Mutating a minibinder against RaiA

The target is the ribosome-associated translation inhibitor RaiA from Chitinophagaceae.

Target sequence: MKVNLKCLRFSPKEHLKEFVTEKVSKLERFDDKIISAEVTLSIQDGKHVDNKACDIRLVVPGNDLIVKKAATSFEAAILDNVETLQNLLNRKREKAVH

Starting binder sequence: DAEKLLEEYLDLVEDVADLKDFKLIRRAIIDRGDYIEFRYFYREPDRSVDFYIRYDKKTGRTRLEIEEKRN

Predicted structure:
Amino acid sequence: MKVNLKCLRFSPKEHLKEFVTEKVSKLERFDDKIISAEVTLSIQDGKHVDNKACDIRLVVPGNDLIVKKAATSFEAAILDNVETLQNLLNRKREKAVH
Amino acid sequence: DAEKLLEEYLDLVEDVADLKDFKLIRRAIIDRGDYIEFRYFYREPDRSVDFYIRYDKKTGRTRLEIEEKRN
Repeated sequence: MKVNLKCLRFSPKEHLKEFVTEKVSKLERFDDKIISAEVTLSIQDGKHVDNKACDIRLVVPGNDLIVKKAATSFEAAILDNVETLQNLLNRKREKAVH
Repeated sequence: DAEKLLEEYLDLVEDVADLKDFKLIRRAIIDRGDYIEFRYFYREPDRSVDFYIRYDKKTGRTRLEIEEKRN
């Protein structure tokens, strides 16, 4: 599984890049057919403290899974996003959708 | 036909997003000929969750999109 990271209008520190790769790569444990994970990090306009956005698109044969979440930090948004994707992948397997 | 496609994916999304306490305030079904798209908009007092399910009639490929926002 290939993990691609894009940060809109800011440059991520190395620790953040490593965090994304580490957490997102673990999704392969839940579905070995994932082709790629396309991660986009951005800071949303406005006054909300929850303005660190994480969008993840998983490309899987036959379907795309996209989750978009924001939090007070990029790390929190990434973890919340990955947890949702893990649950989606697990639930699909249990329902024999594949 | 459209309802059959929807039931499978809606059950999946409702389980994953824990929507039991959310109010469904709008849904739409959009048929563009080549694809069908289902849109579901759920609201709770301090959060909103939007779902988009697209089915490509030509290829059979699906897309599920979940977007969560705080109000």

All structures and effects described here come from computation, not from experiment.

Does mutating the binder with p.Glu67Lys and p.Arg70Ile favour binding or disfavour it? Neither, the prediction suggests. On the binder's fourth strand, Lys67 rests against target Lys68 as the glutamate does. Ile70 still touches target Asp50 but cannot form the arginine's salt bridge, so that bridge looks dispensable. The starting design remains the parent.

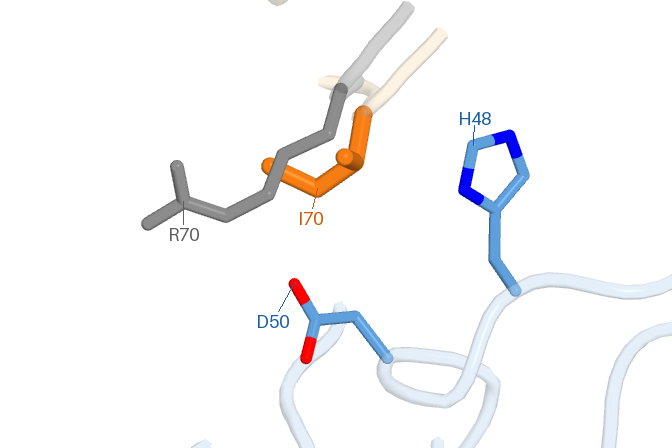
Binder p.Arg70Ile, with the old side chain gray, the new one orange, and target His48 and Asp50 blue. Only one of the repeated predictions is pictured each time, with dashes for its possible hydrogen bonds; some don't hold up in repeat predictions, and the text doesn't count them.

Is the mutant with p.Leu6Phe and p.Ile36Tyr a poorer binder than the parent? No, it is predicted to be equivalent, and it is not kept. These sites, in the binder's first helix and second strand, make no lasting target contact before or after. Elsewhere, binder Arg61 loses its hydrogen bonds to the target backbone while some packing shifts, with no evident net cost.

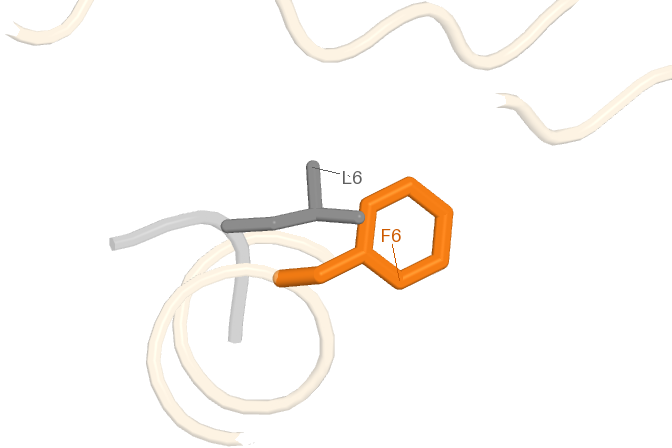
Binder p.Leu6Phe, with no target residue near enough to draw.

Do p.Leu12Gln and p.Arg61Thr make the binder stickier? No, less sticky in the model. In the binder's first helix, Leu12 lies against target Arg91 and Lys92, whereas polar Gln12 only grazes target Lys95. On the fourth strand, Thr61 touches target Gly62 but lacks the arginine's hydrogen bonds and its salt bridge to target Asp64. Either loss could matter, and the parent stays.

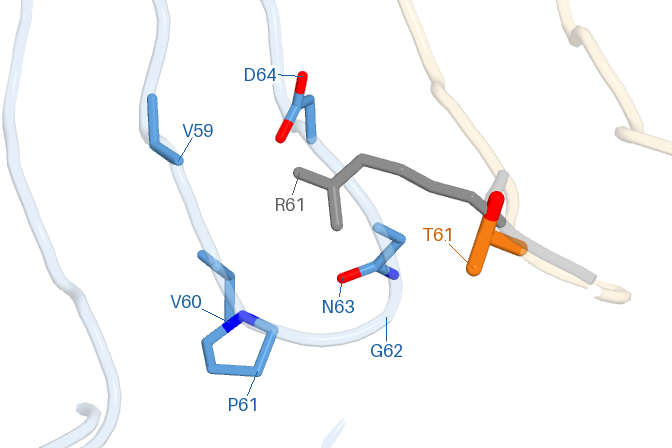
Binder p.Arg61Thr beside target Val59 through Asp64.

Suppose p.Leu10Lys and p.Leu64Ile are present. Does the binder become poorer? No, it is predicted to bind better, and this mutant becomes the parent. Binder Ile64 keeps the fourth strand's backbone hydrogen bonds to target Asp64 and Ile66 and its packing against target Leu65. Its branching near the backbone may suit a strand better than leucine does. Binder position 10 has no steady target contact, but its helix neighbour Tyr9 gains a hydrogen bond to target Asn63. Neither mutation can be credited alone.

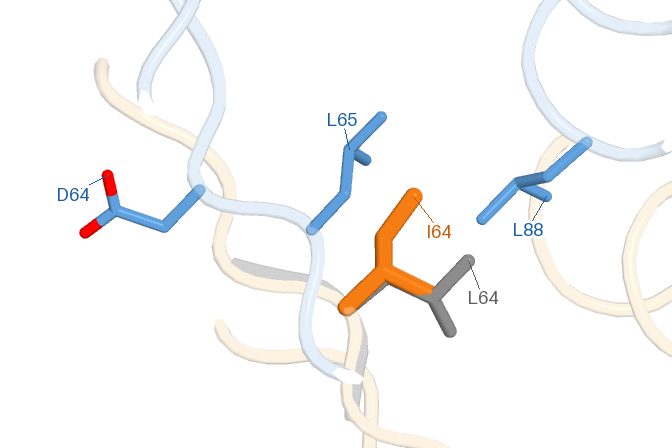
Binder p.Leu64Ile with target Asp64, Leu65 and Leu88.

What do p.Glu65Met and p.Glu68Asp do to affinity? They lower the computed affinity and are dropped. On the binder's fourth strand, Met65 still lies against target Ile66 and Lys68 but loses the salt bridge to that lysine. Binder Asp68 keeps the bridge to target Lys69, while binder Arg70 lets go of target Asp50. Lost charge pairing is a plausible cause.

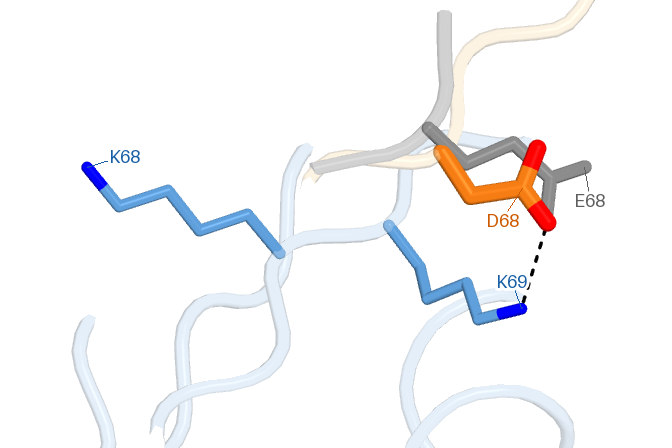
Binder p.Glu68Asp with target Lys68 and Lys69.

In brief, what is the expected effect of p.Thr62His and p.Arg63Lys? They are expected to diminish binding, so the parent stands. Binder His62 preserves the strand pairing and adds contact with target Asn63. Binder Lys63, however, loses the arginine's packing against target Ile66 and sits near target Arg57, where like charges may repel.

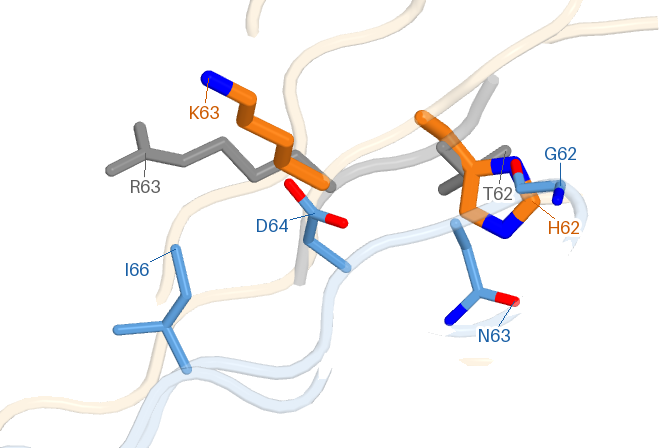
Binder p.Thr62His and p.Arg63Lys with target Gly62, Asn63, Asp64 and Ile66.

Do p.Arg61Lys and p.Glu65Gly favour binding or disfavour it? They are predicted to disfavour it and are left behind. Binder Lys61 retains the bridge to target Asp64 but not the hydrogen bonds to the target backbone. Binder Gly65 loses the bridge to target Lys68 and scarcely reaches target Ile66. Glycine's flexibility may also loosen the strand.

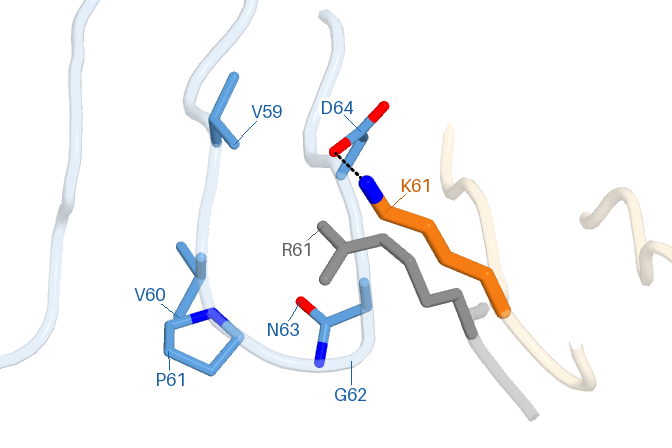
Binder p.Arg61Lys beside target Val59 through Asp64.

Is the mutant with p.Ile64Gln and p.Glu65Arg a poorer binder than the parent? Yes, far poorer by prediction, and it is discarded. The model cannot place it reliably on the target, so its contacts are unknown. Presumably glutamine is a poor partner for nonpolar target Leu65, and arginine turns the attraction to target Lys68 into repulsion.

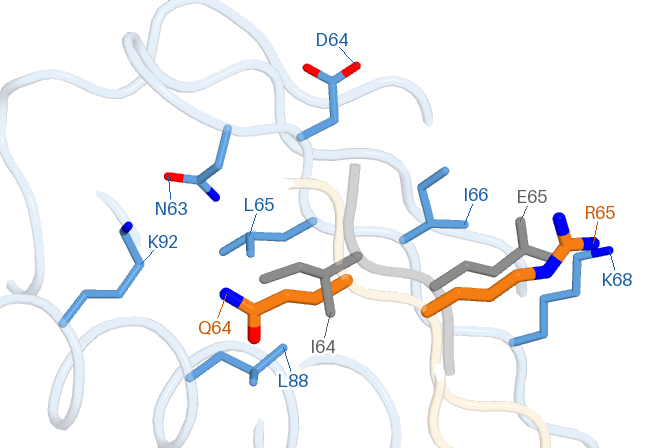
Binder p.Ile64Gln and p.Glu65Arg with target residues including Leu65, Ile66, Lys68 and Leu88.

Do p.Thr62Asp and p.Glu65Lys make the binder stickier? No, it is modelled as less sticky, and the parent is retained. Binder Asp62 gains a salt bridge to target Lys92 but loses the backbone pairing with target Gly62 and Asp64. Binder Lys65 puts a positive charge beside target Lys68. The new bridge apparently cannot offset these changes.

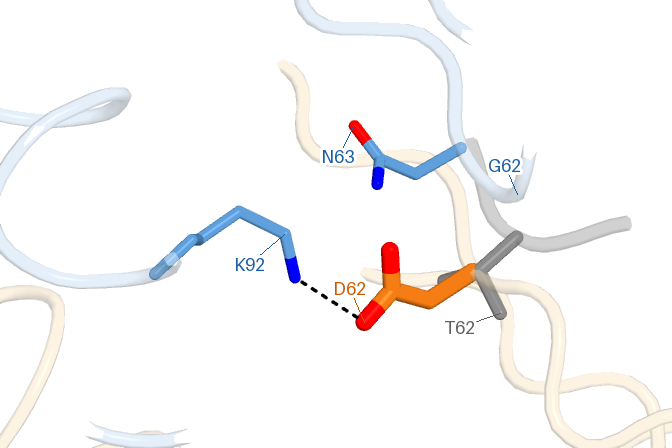
Binder p.Thr62Asp with target Gly62, Asn63 and Lys92.

Suppose the binder carries p.Arg63Tyr and p.Glu67Gln. Does it bind more poorly? Yes, according to the prediction, so neither is kept. Binder Gln67 touches target Lys68 as before, while binder Tyr63 keeps contact with target Asp64 but loses target Ile66. Lysine at this position loses the same contact, which hints that arginine's reach is useful.

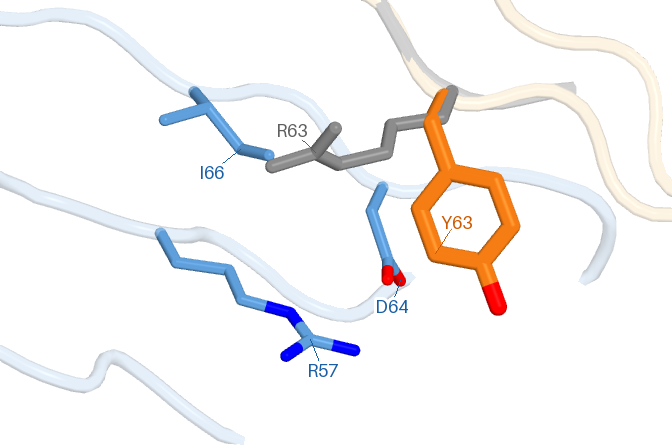
Binder p.Arg63Tyr with target Arg57, Asp64 and Ile66.

What do p.Glu67Ile and p.Glu68Ala do to affinity? They raise the predicted affinity, and this mutant becomes the parent. Binder Ile67 lies against target Lys68, and binder Ala68 keeps the backbone pairing and the contact with target Lys69. Alanine gives up the salt bridge to Lys69 but also removes a negative charge near target Asp80. That relief, isoleucine's preference for strands, or both may explain the gain.

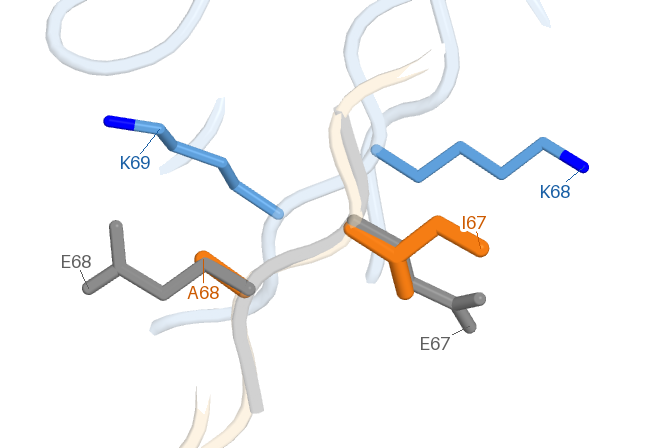
Binder p.Glu67Ile and p.Glu68Ala with target Lys68 and Lys69.

How should p.Tyr9Phe and p.Arg61Lys affect binding? They are expected to have no real effect, and the parent is unchanged. Without the hydroxyl, binder Phe9 cannot hydrogen bond to target Asn63, and binder Lys61 keeps only its contact with target Gly62. The lost polar contacts seem inessential, though a new hydrogen bond from binder Thr62 to target Asn63 may compensate.

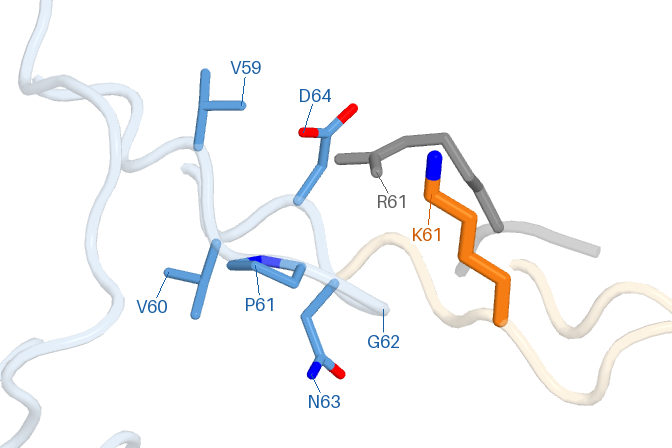
Binder p.Arg61Lys next to target Val59 through Asp64.

Do p.Ile66Phe and p.Ala68His favour binding or disfavour it? They strongly disfavour it in the model and are dropped. Both fourth-strand residues keep their partners, with Phe66 against target Val67 and Leu88 and His68 against target Lys69. The contacts therefore do not explain the fall, although the larger rings may fit poorly.

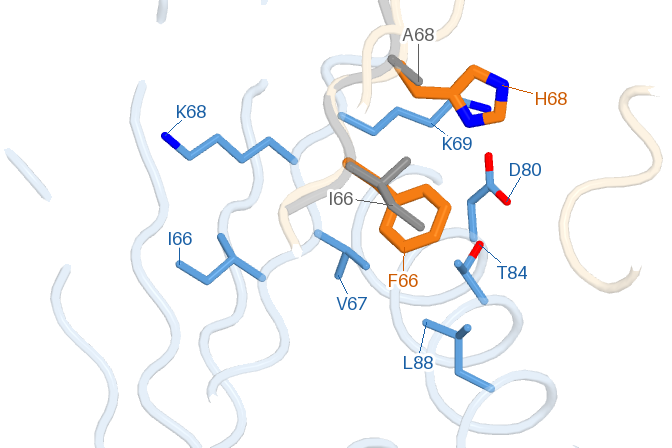
Binder p.Ile66Phe and p.Ala68His with target residues including Val67, Lys69, Thr84 and Leu88.

Is the mutant with p.Tyr9Val and p.Val16Tyr a poorer binder than the parent? Yes, it is computed to be poorer and is set aside. In the binder's first helix, Val16 nestles against target Asn87, Leu88 and Arg91, while Tyr16 instead reaches target Thr84 and hydrogen bonds to target Lys69. Losing that compact packing may be costly, but binder Val9 also gives up the contacts with target Asn63 and Val97.

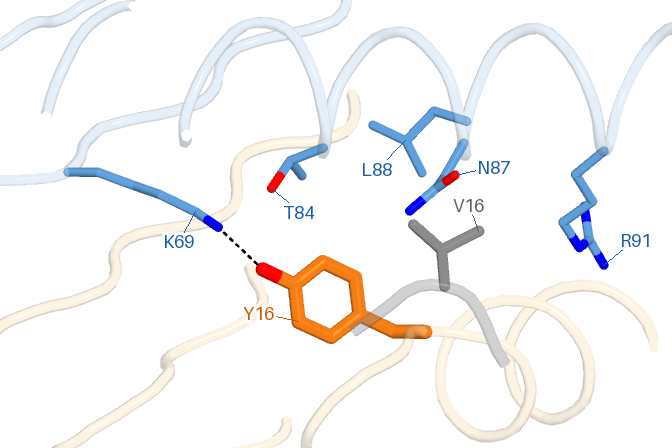
Binder p.Val16Tyr with target Lys69, Thr84, Asn87, Leu88 and Arg91.

Do p.Glu8Lys and p.Arg61Met make the binder stickier? No, it is predicted to be about equally sticky, so the parent stays. In the binder's first helix, Glu8 only brushes target Val97, and Lys8 has no stable partner. Binder Met61 touches just target Gly62, while binder Arg63 takes over the bridge to target Asp64. Again Arg61 appears replaceable.

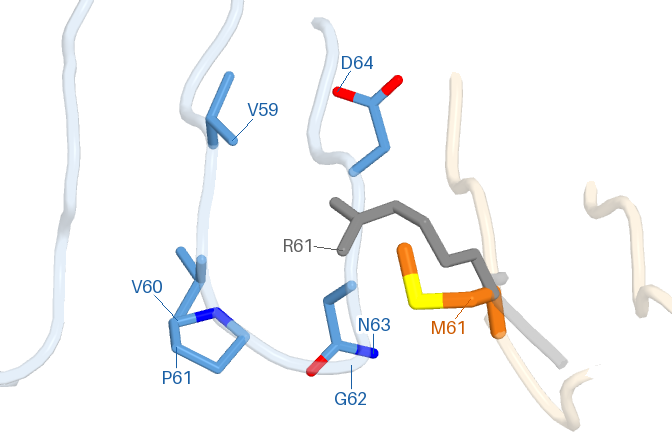
Binder p.Arg61Met beside target Val59 through Asp64.

Suppose p.Tyr40Leu and p.Ile53Val are introduced. Does the binder become poorer? No, it is predicted to improve, and this mutant becomes the parent. These sites, in the binder's second and third strands, have no steady target contact in either form. Binder Val16 gains a backbone hydrogen bond to target Asn87, while binder Tyr9 loses its bond to target Asn63. The contacts give no clear explanation, and the benefit may come through the binder's own fold.

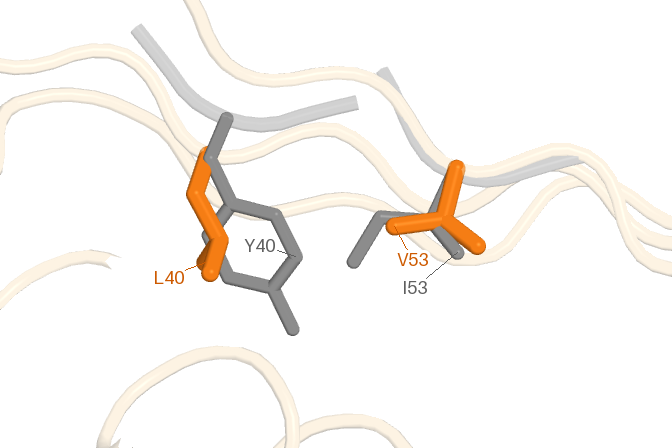
Binder p.Tyr40Leu and p.Ile53Val, with no target residue near enough to draw.

What do p.Leu12Phe and p.Arg70Lys do to affinity? They lower the modelled affinity sharply and are not kept. Binder Phe12 meets target Leu88 and Arg91 as leucine does, and binder Lys70 keeps the bridge to target Asp50 but not the packing. These small contact changes hardly explain the drop. Since isoleucine seems tolerated at position 70, the ring at position 12 is the likelier cause.

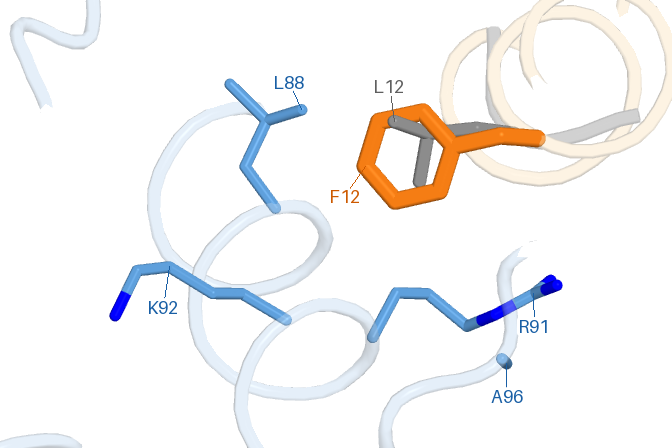
Binder p.Leu12Phe with target Leu88, Arg91, Lys92 and Ala96.

Briefly, what is the expected effect of p.Asp15Lys and p.Glu65Leu? They are expected to diminish binding greatly, and the parent stands. In the binder's first helix, Lys15 replaces a salt bridge to target Arg91 with a like charge beside it. Binder Leu65 lies against target Ile66 and Lys68 but cannot pair with the lysine's charge. Packing seems a poor substitute for these attractions.

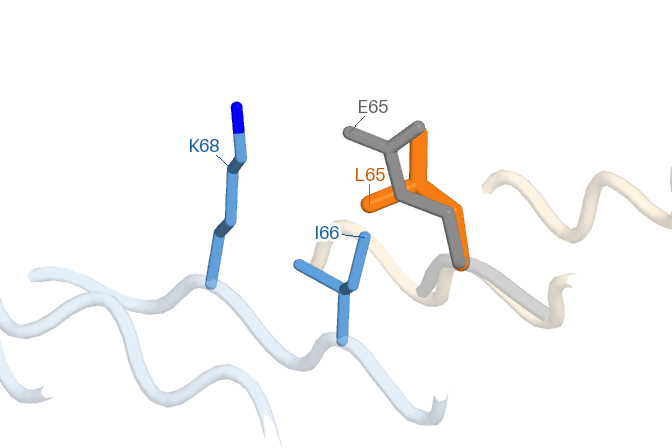
Binder p.Glu65Leu with target Ile66 and Lys68.

The best design overall carries p.Leu10Lys, p.Tyr40Leu, p.Ile53Val, p.Leu64Ile, p.Glu67Ile and p.Glu68Ala. It is predicted to bind far better than the starting design, and its interface is modelled with confidence.

Final binder sequence: DAEKLLEEYKDLVEDVADLKDFKLIRRAIIDRGDYIEFRLFYREPDRSVDFYVRYDKKTGRTRIEIIAKRN

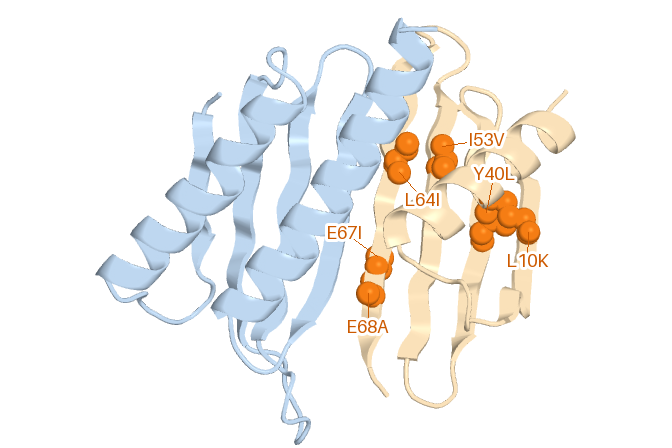
The final complex, with the target pale blue, the binder pale orange and the mutated side chains as orange spheres.

For this target, the predictions favour a binder strand that pairs its backbone, through positions 62, 64, 66 and 68, with target Gly62, Asp64, Ile66 and Lys68. Along that binder strand they favour Thr62, isoleucines at 64, 66 and 67, and a small, neutral Ala68, with Arg63 reaching target Ile66 and Glu65 pairing with target Lys68. Every mutant that replaces Glu65 fares worse. On the binder's helix, they favour aliphatic Leu12 and Val16 against target Leu88 and Arg91, and acidic Asp15 opposite that arginine.

Binder positions 61 and 70 look more forgiving, and sites away from the interface can also improve predicted binding. The predictions argue against rings at binder positions 12, 16, 66 and 68, polar side chains at 12 and 64, and positive charges at 15 and 65. Because the mutations all come in pairs, each preference for a single position remains an inference.